# Antibody substitutions against a bacterial DUF3791 protein

Consider a lysine near the N terminus of our target, a bacterial DUF3791 domain-containing protein. In the starting complex, acidic side chains from an antibody Fv met its charge while a phenylalanine lay against it. All structures and binding outcomes here were computed, and none came from an assay.

The target sequence: MTDLKKKINYTVVCIAEFADRFDIAVKDAFNYLYKYQGIAFLKEHYDIEHTLSIDDAIDDLIIVCSNNGGYLK

The starting Fv: VH: EVQLVESGGGLVQPGRSLRLSCTASGFDLEFYFMDWVRQAPGKGLEWVAEIFEPPEFDHTEYAESVKGRFTISRDDSKSIVYLQMNSLRTEDTALYYCTRDTVVEVDGEYISFMAVWGKGTTVTVSS VL: DIQMTQSPSSVSASVGDRVTITCRASQSVSSDLNWYQQKPGKAPKLLIYKASNLHSGVPSRFSGSGSGTDFTLTISSLQPEDFASYFCQQNKEPPYTFGGGTKVEME

Modelled complex:
Amino acid sequence: MTDLKKKINYTVVCIAEFADRFDIAVKDAFNYLYKYQGIAFLKEHYDIEHTLSIDDAIDDLIIVCSNNGGYLK
Amino acid sequence: EVQLVESGGGLVQPGRSLRLSCTASGFDLEFYFMDWVRQAPGKGLEWVAEIFEPPEFDHTEYAESVKGRFTISRDDSKSIVYLQMNSLRTEDTALYYCTRDTVVEVDGEYISFMAVWGKGTTVTVSS
Amino acid sequence: DIQMTQSPSSVSASVGDRVTITCRASQSVSSDLNWYQQKPGKAPKLLIYKASNLHSGVPSRFSGSGSGTDFTLTISSLQPEDFASYFCQQNKEPPYTFGGGTKVEME
Repeated sequence: MTDLKKKINYTVVCIAEFADRFDIAVKDAFNYLYKYQGIAFLKEHYDIEHTLSIDDAIDDLIIVCSNNGGYLK
Repeated sequence: EVQLVESGGGLVQPGRSLRLSCTASGFDLEFYFMDWVRQAPGKGLEWVAEIFEPPEFDHTEYAESVKGRFTISRDDSKSIVYLQMNSLRTEDTALYYCTRDTVVEVDGEYISFMAVWGKGTTVTVSS
Repeated sequence: DIQMTQSPSSVSASVGDRVTITCRASQSVSSDLNWYQQKPGKAPKLLIYKASNLHSGVPSRFSGSGSGTDFTLTISSLQPEDFASYFCQQNKEPPYTFGGGTKVEME
């Protein structure tokens, strides 16, 4: 599927930007986002999320993770 | 410095197997697309396979000419990407390059391209 | 599979010449096309990504254009270091096929 790689690339950028937002390592951001359903959210909602600014997407990830037990605010 | 070094090439008879290794340094393999591209002597470039980790993304792709015979894999703890080549044929004779995608944003999209290449390792399949 | 047809297969040129290389896809790849340079005994080097964007460190004499099925790489004034082979690659969908290459040789 041609769009699969674009979705993965977007997810990688979101992980990197999330890491920058909280000043944490990219691997730690991935583990957090995976654990608290952030990665699943990006996969399921790609069509909407990639049309937003990256800051808005990170805000959505913070909310999604918080609703699933996350602690980063 | 980001580097890729391929190894494991050699001379083998048709029907035999080889495993190529690509050792990465200067970056973590996790969160990068890693590819194999080959070039037969005096010929053009042929994309072979691609993998992305972590495995939760379930991404491997293969050229039709190698499907069922080649398997791309990686060991992130050793920073190595593998290409297991089974049932080798004379047309698999080539210089095999390992390459890494780089991600950039263009016109509101995140795309990737092969900006980092190894020096290649030679596979010769001959009777 | 998307087939990529490059032309010409080779060109003889002199320093200072304008060189144009074309790449045609068997179906639309939008702007998902990259150009690479390869010198003998060396790995390919990225020149252009997404049809027209110069990779960091690539001289401005290189330019790319096109979308859909027809793409062009132009070298505005050939330099001695530009004698090499050039490949296009579509990366819209796997298999990420390359064109057959164009060899730019000294006349």

Numbering runs sequentially along each chain, without an antibody scheme. Antibody residues carry VH or VL, and all others belong to the target.

That lysine was Lys5, held by VH Glu50, VH Asp101 and VH Phe33. Around it lay a largely helical surface, where the first and second VH loops covered Ile8, Val12 and Phe30, and the third reached Lys6, Asn9, Tyr10 and Val13. A script chose the substitutions. Each mutant was built on, and compared with, the best design so far, which I will call the template.

## VL Ser30 to Gly

Changing VL Ser30 to Gly left predicted binding essentially unchanged. Neither residue made a lasting contact with the target from this spot in CDR-L1, so the serine probably had little to lose. The starting design remained the template.

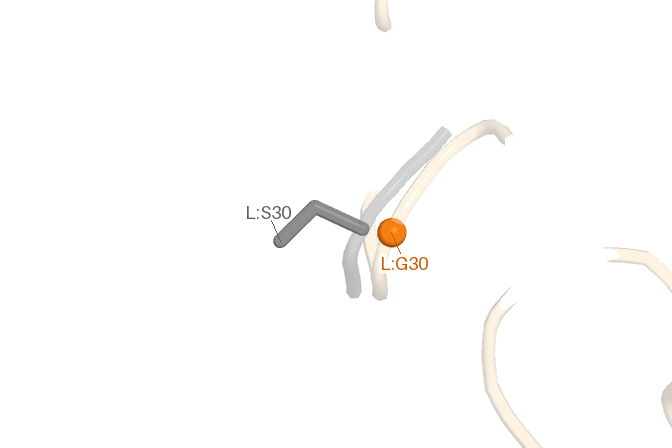
VL Ser30 to Gly, with the old side chain gray and the new orange; target residues, blue in these close-ups, were too distant to draw here. Only one of the repeated predictions is pictured each time, with dashes for its possible hydrogen bonds; the text counts only contacts that most of the models share.

## VH His59 to Gln and VL Glu93 to Gln

The mutant combining VH His59 to Gln with VL Glu93 to Gln ranked lower. The histidine had rested on target Ile8, whereas the glutamine only grazed Leu4. Nearby, VH Phe57 lost Phe30 and Ile39, although its neighbours picked them up. VL position 93 brushed Thr2 either way. Disturbed CDR-H2 packing was a plausible cause, but the substitutions were not separated.

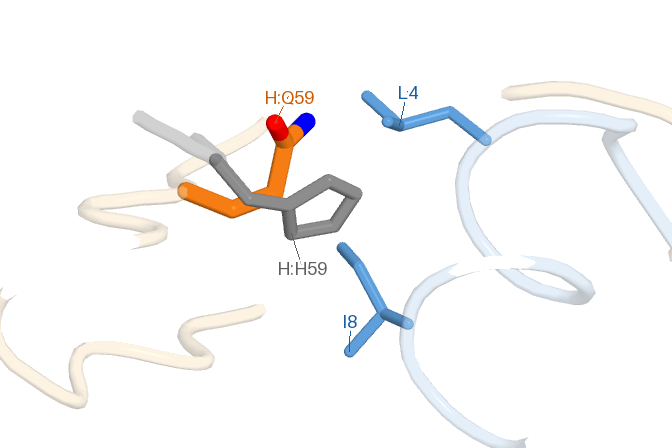
VH His59 to Gln, with target Leu4 and Ile8.

## VH Phe52 to Tyr and VL Lys92 to Leu

Together, VH Phe52 to Tyr and VL Lys92 to Leu were predicted to impair binding. The phenylalanine had covered target Ile8 and Val12, while the lysine scarcely reached Thr2. A hydroxyl might be unwelcome on that nonpolar patch, but the mutant could not be placed reliably, so its contacts offered no check.

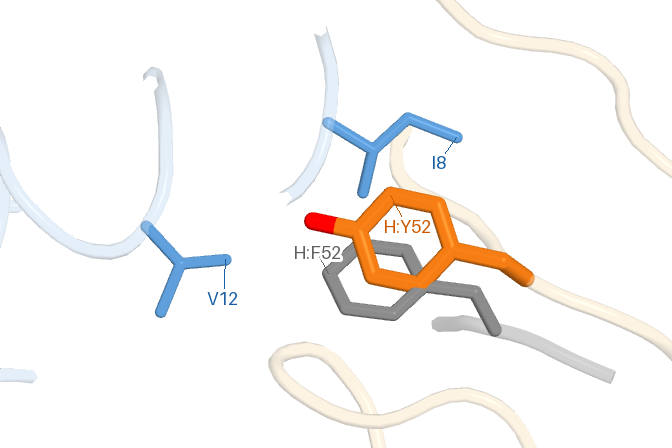
VH Phe52 to Tyr, with target Ile8 and Val12.

## VL Asn91 to Asp and VL Lys92 to Glu

With VL Asn91 to Asp and VL Lys92 to Glu, predicted affinity increased greatly. These CDR-L3 positions had hardly engaged the target. Now both formed main-chain hydrogen bonds with target Met1, and the glutamate also bonded to its backbone. Elsewhere, VH Tyr110 gained a backbone hydrogen bond to Asn9, while VH His59 left Ile8.

A more negative loop may have suited the target's N terminus and nearby lysines, though this pair alone could not tell us which substitution mattered. The mutant became the template.

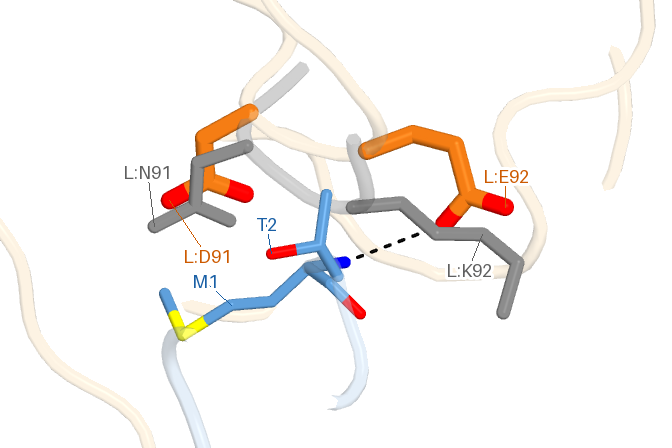
VL Asn91 to Asp and VL Lys92 to Glu, with target Met1 and Thr2.

## VH Phe52 to Trp and VH Glu56 to Val

Predicted binding was sharply reduced by VH Phe52 to Trp with VH Glu56 to Val. In the template, the phenylalanine sat on target Ile8 and Val12, and the glutamate lay against Tyr34 and Ile39 with a backbone hydrogen bond to Lys43. No trustworthy arrangement emerged for the mutant. Crowding by the larger ring and loss of an acid near a lysine both remained conjectures.

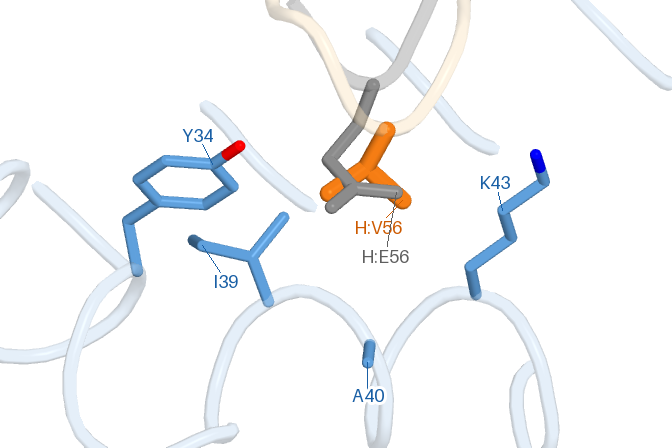
VH Glu56 to Val, with target Tyr34, Ile39, Ala40 and Lys43.

## VH Val103 to Tyr and VL Glu92 to Leu

Pairing VH Val103 to Tyr with VL Glu92 to Leu gave a mutant that ranked far lower. The tyrosine in CDR-H3 kept the valine's contact with target Asn9 but traded Val13 for Val12. The leucine made main-chain bonds to Met1 and Thr2, without the glutamate's additional bond to Met1. The ring may have been too bulky against the helix, although the leucine could have shared the blame.

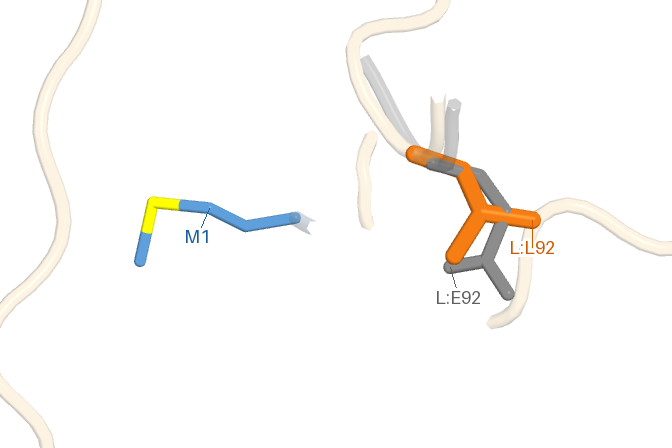
VL Glu92 to Leu, with target Met1.

## VH Glu50 to Gln and VH Tyr110 to Met

Predicted affinity decreased steeply with VH Glu50 to Gln and VH Tyr110 to Met. The neutral glutamine gave up the salt bridge to target Lys5 and hardly touched it. The methionine preserved the contacts with Asn9, Val13 and Ile54 but lost Tyr10. Either the missing charge pair or the missing aromatic contact could have been costly.

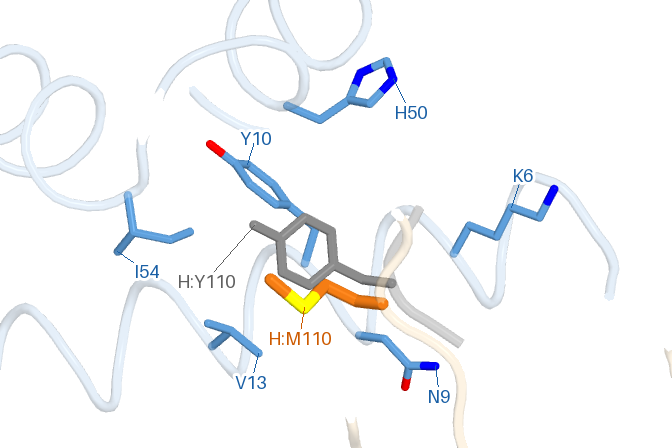
VH Tyr110 to Met, with target residues including Asn9, Tyr10, Val13 and Ile54.

## VL Glu92 to Lys

Returning VL Glu92 to Lys left the ranking about level. The lysine still bonded to target Met1 through its main chain, and to Thr2 as well, which may explain why reversing the charge mattered so little. Notice that this mutant differed from the start only by VL Asp91, pointing to the aspartate as the main source of the earlier gain. The template kept VL Glu92.

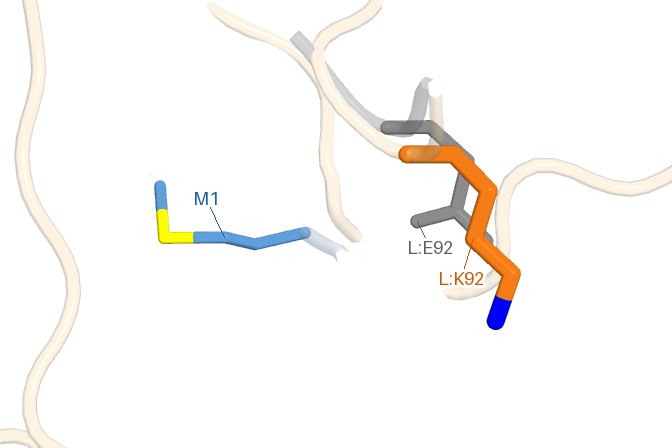
VL Glu92 to Lys, with target Met1.

## VH Phe33 to Tyr and VL Asp91 to Asn

The combination of VH Phe33 to Tyr and VL Asp91 to Asn was predicted to impair binding. The tyrosine stayed on target Lys5 and Ile8 and added a hydrogen bond to Asn9. The asparagine lost the bond to Met1 and only skimmed Lys5, and VH Glu30 lost its salt bridge to Lys27. This fitted a role for the aspartate, without clearing the tyrosine.

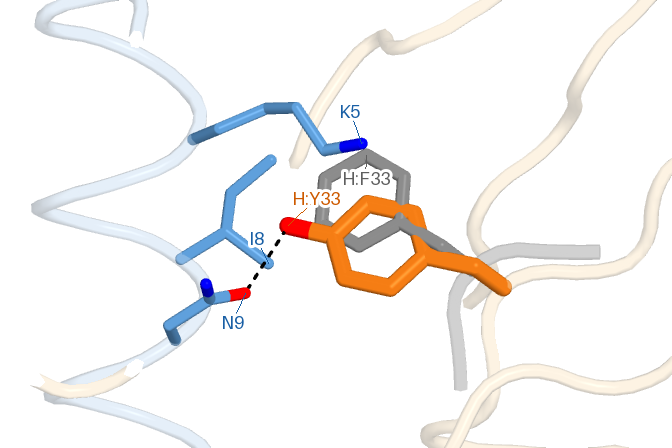
VH Phe33 to Tyr, with target Lys5, Ile8 and Asn9.

## VH Phe31 to Arg

On its own, VH Phe31 to Arg greatly reduced predicted binding. This CDR-H1 ring had nestled against target Val26, Lys27 and Phe30, and with arginine the complex could not be modelled with confidence. Presumably a positive, flexible side chain was a poor match for a hydrophobic patch bordered by a lysine.

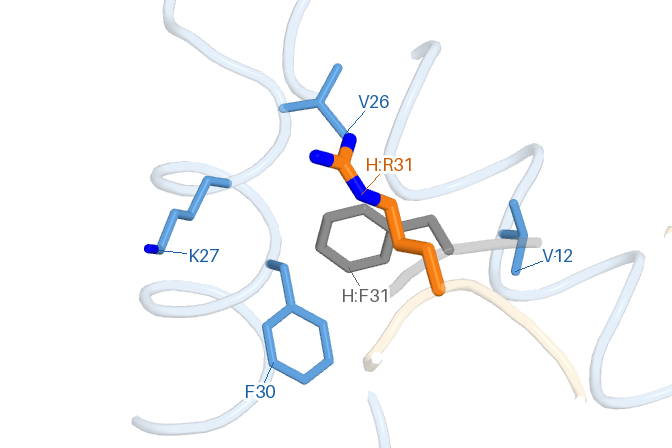
VH Phe31 to Arg, with target Val12, Val26, Lys27 and Phe30.

## VH Pro54 to Met

Substituting VH Pro54 to Met was predicted to improve binding. The proline had touched only target Phe30, while the methionine reached Ile15 too. Along CDR-H2, VH Pro55 settled on Phe30 and Tyr34, and VH Phe57 gained Lys7. The longer nonpolar side chain probably filled this patch more fully, outweighing the loss of the salt bridge from VH Glu30 to Lys27. This mutant became the template.

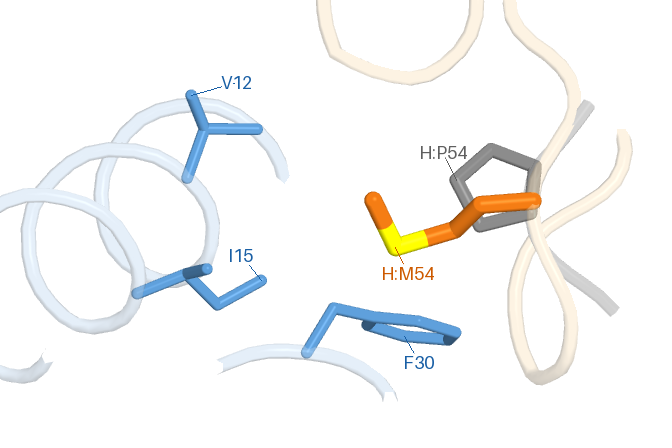
VH Pro54 to Met, with target Val12, Ile15 and Phe30.

## VH Phe33 to Asp and VL Asp32 to Phe

The mutant carrying VH Phe33 to Asp and VL Asp32 to Phe ranked lower. The new aspartate exchanged packing against target Lys5 and Ile8 for a salt bridge to Lys5, but VH Asp101 lost its own bridge to that lysine. The new phenylalanine leaned on Met1 in place of a hydrogen bond, and VL Asp91 lost its bond there too. The new contacts seemed to displace existing ones without making up for them.

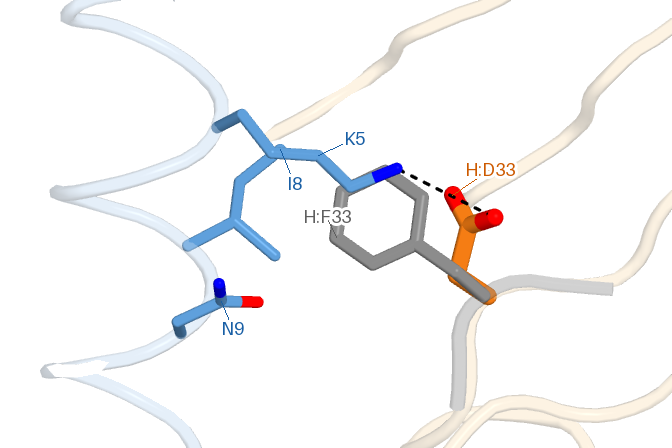
VH Phe33 to Asp, with target Lys5, Ile8 and Asn9.

## VH Glu30 to Tyr

After VH Glu30 to Tyr, predicted binding was about the same. The glutamate had only brushed target Lys27 and Phe30, whereas the tyrosine lay against both, and VH Phe31 gained Ile15. The contacts did not explain why this extra packing brought no benefit, and the template stood.

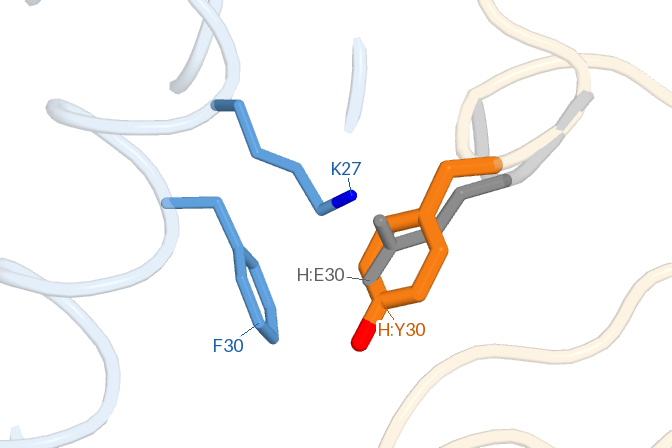
VH Glu30 to Tyr, with target Lys27 and Phe30.

## VH Ile111 to Met

Changing VH Ile111 to Met made no appreciable difference to predicted affinity. Both side chains rested on target Met1, although VH Val103 slipped off Val13 in the mutant. Apparently either nonpolar shape served at this CDR-H3 position. The isoleucine stayed.

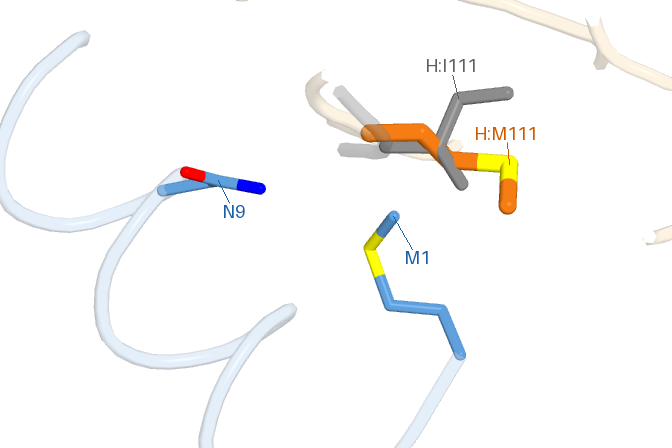
VH Ile111 to Met, with target Met1 and Asn9.

## VH Phe52 to Val

With VH Phe52 to Val, predicted affinity decreased. Valine kept target Ile8 but fell short of Val12, and VH Met54 lost both Ile15 and Phe30. The ring therefore seemed to do double duty, spanning a turn of the target helix and helping to position the nearby methionine.

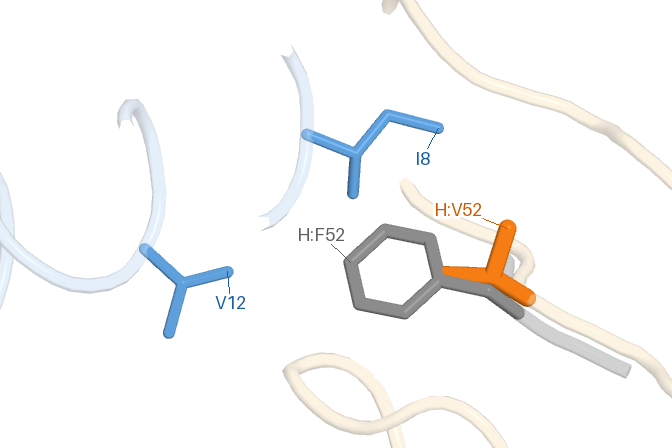
VH Phe52 to Val, with target Ile8 and Val12.

## VH Ala115 to Asp and VL Glu92 to Gly

Combining VH Ala115 to Asp with VL Glu92 to Gly left predicted binding effectively unchanged. VH position 115 had no persistent target contact in either form. Glycine retained the main-chain bond to target Met1 while losing the glutamate's additional one, again suggesting that this side chain was dispensable. Neither substitution was carried forward.

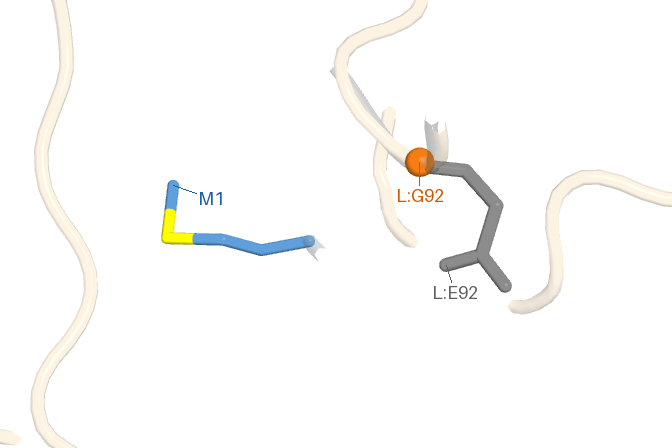
VL Glu92 to Gly, with target Met1.

## VH Tyr110 to Phe and VL Glu92 to Asp

The mutant with VH Tyr110 to Phe and VL Glu92 to Asp ranked alongside the template and did not replace it. Phenylalanine reproduced the packing against target Asn9, Tyr10, Val13 and Ile54, along with the backbone bond to Asn9. Aspartate preserved the bonds to Met1. The tyrosine's hydroxyl thus appeared to contribute little.

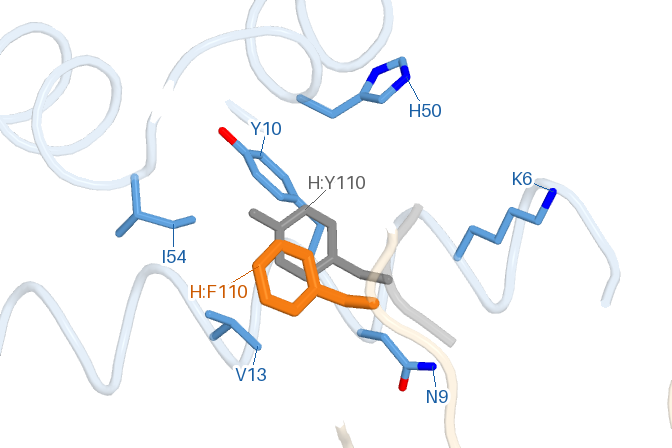
VH Tyr110 to Phe, with target residues including Asn9, Tyr10, Val13 and Ile54.

## VH Phe33 to Arg and VH Gly108 to His

Predicted binding was reduced by VH Phe33 to Arg with VH Gly108 to His. The arginine hydrogen-bonded to target Asn9 but abandoned Ile8 and brought its positive charge close to Lys5. Where the glycine had grazed His50, the histidine met Thr51 and bonded to the backbone of Leu52. Meanwhile, VH Phe52 lost Val12, and VH Pro55 lost Phe30 and Tyr34. Repulsion and shifted packing were likely costs, though neither substitution was tried alone.

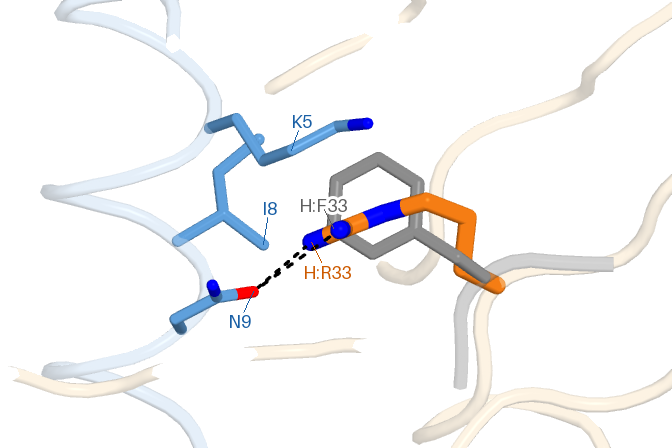
VH Phe33 to Arg, with target Lys5, Ile8 and Asn9.

## The resulting design

The best design overall carried VL Asn91 to Asp, VL Lys92 to Glu and VH Pro54 to Met. It ranked far higher than the start, and its interface was predicted with confidence.

Its sequence: VH: EVQLVESGGGLVQPGRSLRLSCTASGFDLEFYFMDWVRQAPGKGLEWVAEIFEMPEFDHTEYAESVKGRFTISRDDSKSIVYLQMNSLRTEDTALYYCTRDTVVEVDGEYISFMAVWGKGTTVTVSS VL: DIQMTQSPSSVSASVGDRVTITCRASQSVSSDLNWYQQKPGKAPKLLIYKASNLHSGVPSRFSGSGSGTDFTLTISSLQPEDFASYFCQQDEEPPYTFGGGTKVEME

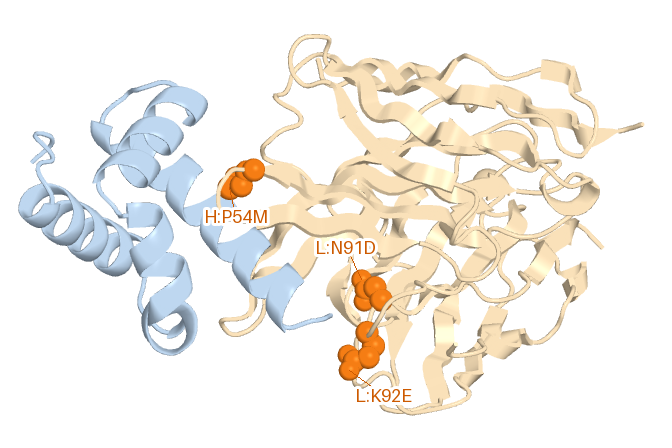
The whole final complex, with the target pale blue, the binder pale orange and side chains that differ from the start as orange spheres.

## What this target wants from a binder

So what did the predictions favor? On the helices, they favored well-fitted nonpolar side chains: VH Phe31 on target Val26 and Phe30, VH Phe52 across Ile8 and Val12, and VH Met54 reaching Ile15 and Phe30. Single substitutions supported each of these. Paired substitutions suggested, less firmly, keeping VH Phe33 on Lys5 and Ile8, a compact VH Val103, and either tyrosine or phenylalanine at VH position 110 against Tyr10.

Around that packing, they favored acids. VH Glu50 and VH Asp101 paired with target Lys5, and VL Asp91 engaged Met1 through the main chain. VH Glu109 and VH Glu56 also bridged to Lys6 and Lys43, respectively, though their contributions were not isolated. VL position 92 accepted glutamate, aspartate, lysine or glycine, while leucine appeared only in lower-ranked pairs.

The predictions argued against positive charge beside the target's lysines, against shrinking VH Phe52 and, more tentatively, against enlarging it or neutralizing VH Glu50. They also gave little reason to pursue a new hydrogen bond or salt bridge at the expense of contacts already in place.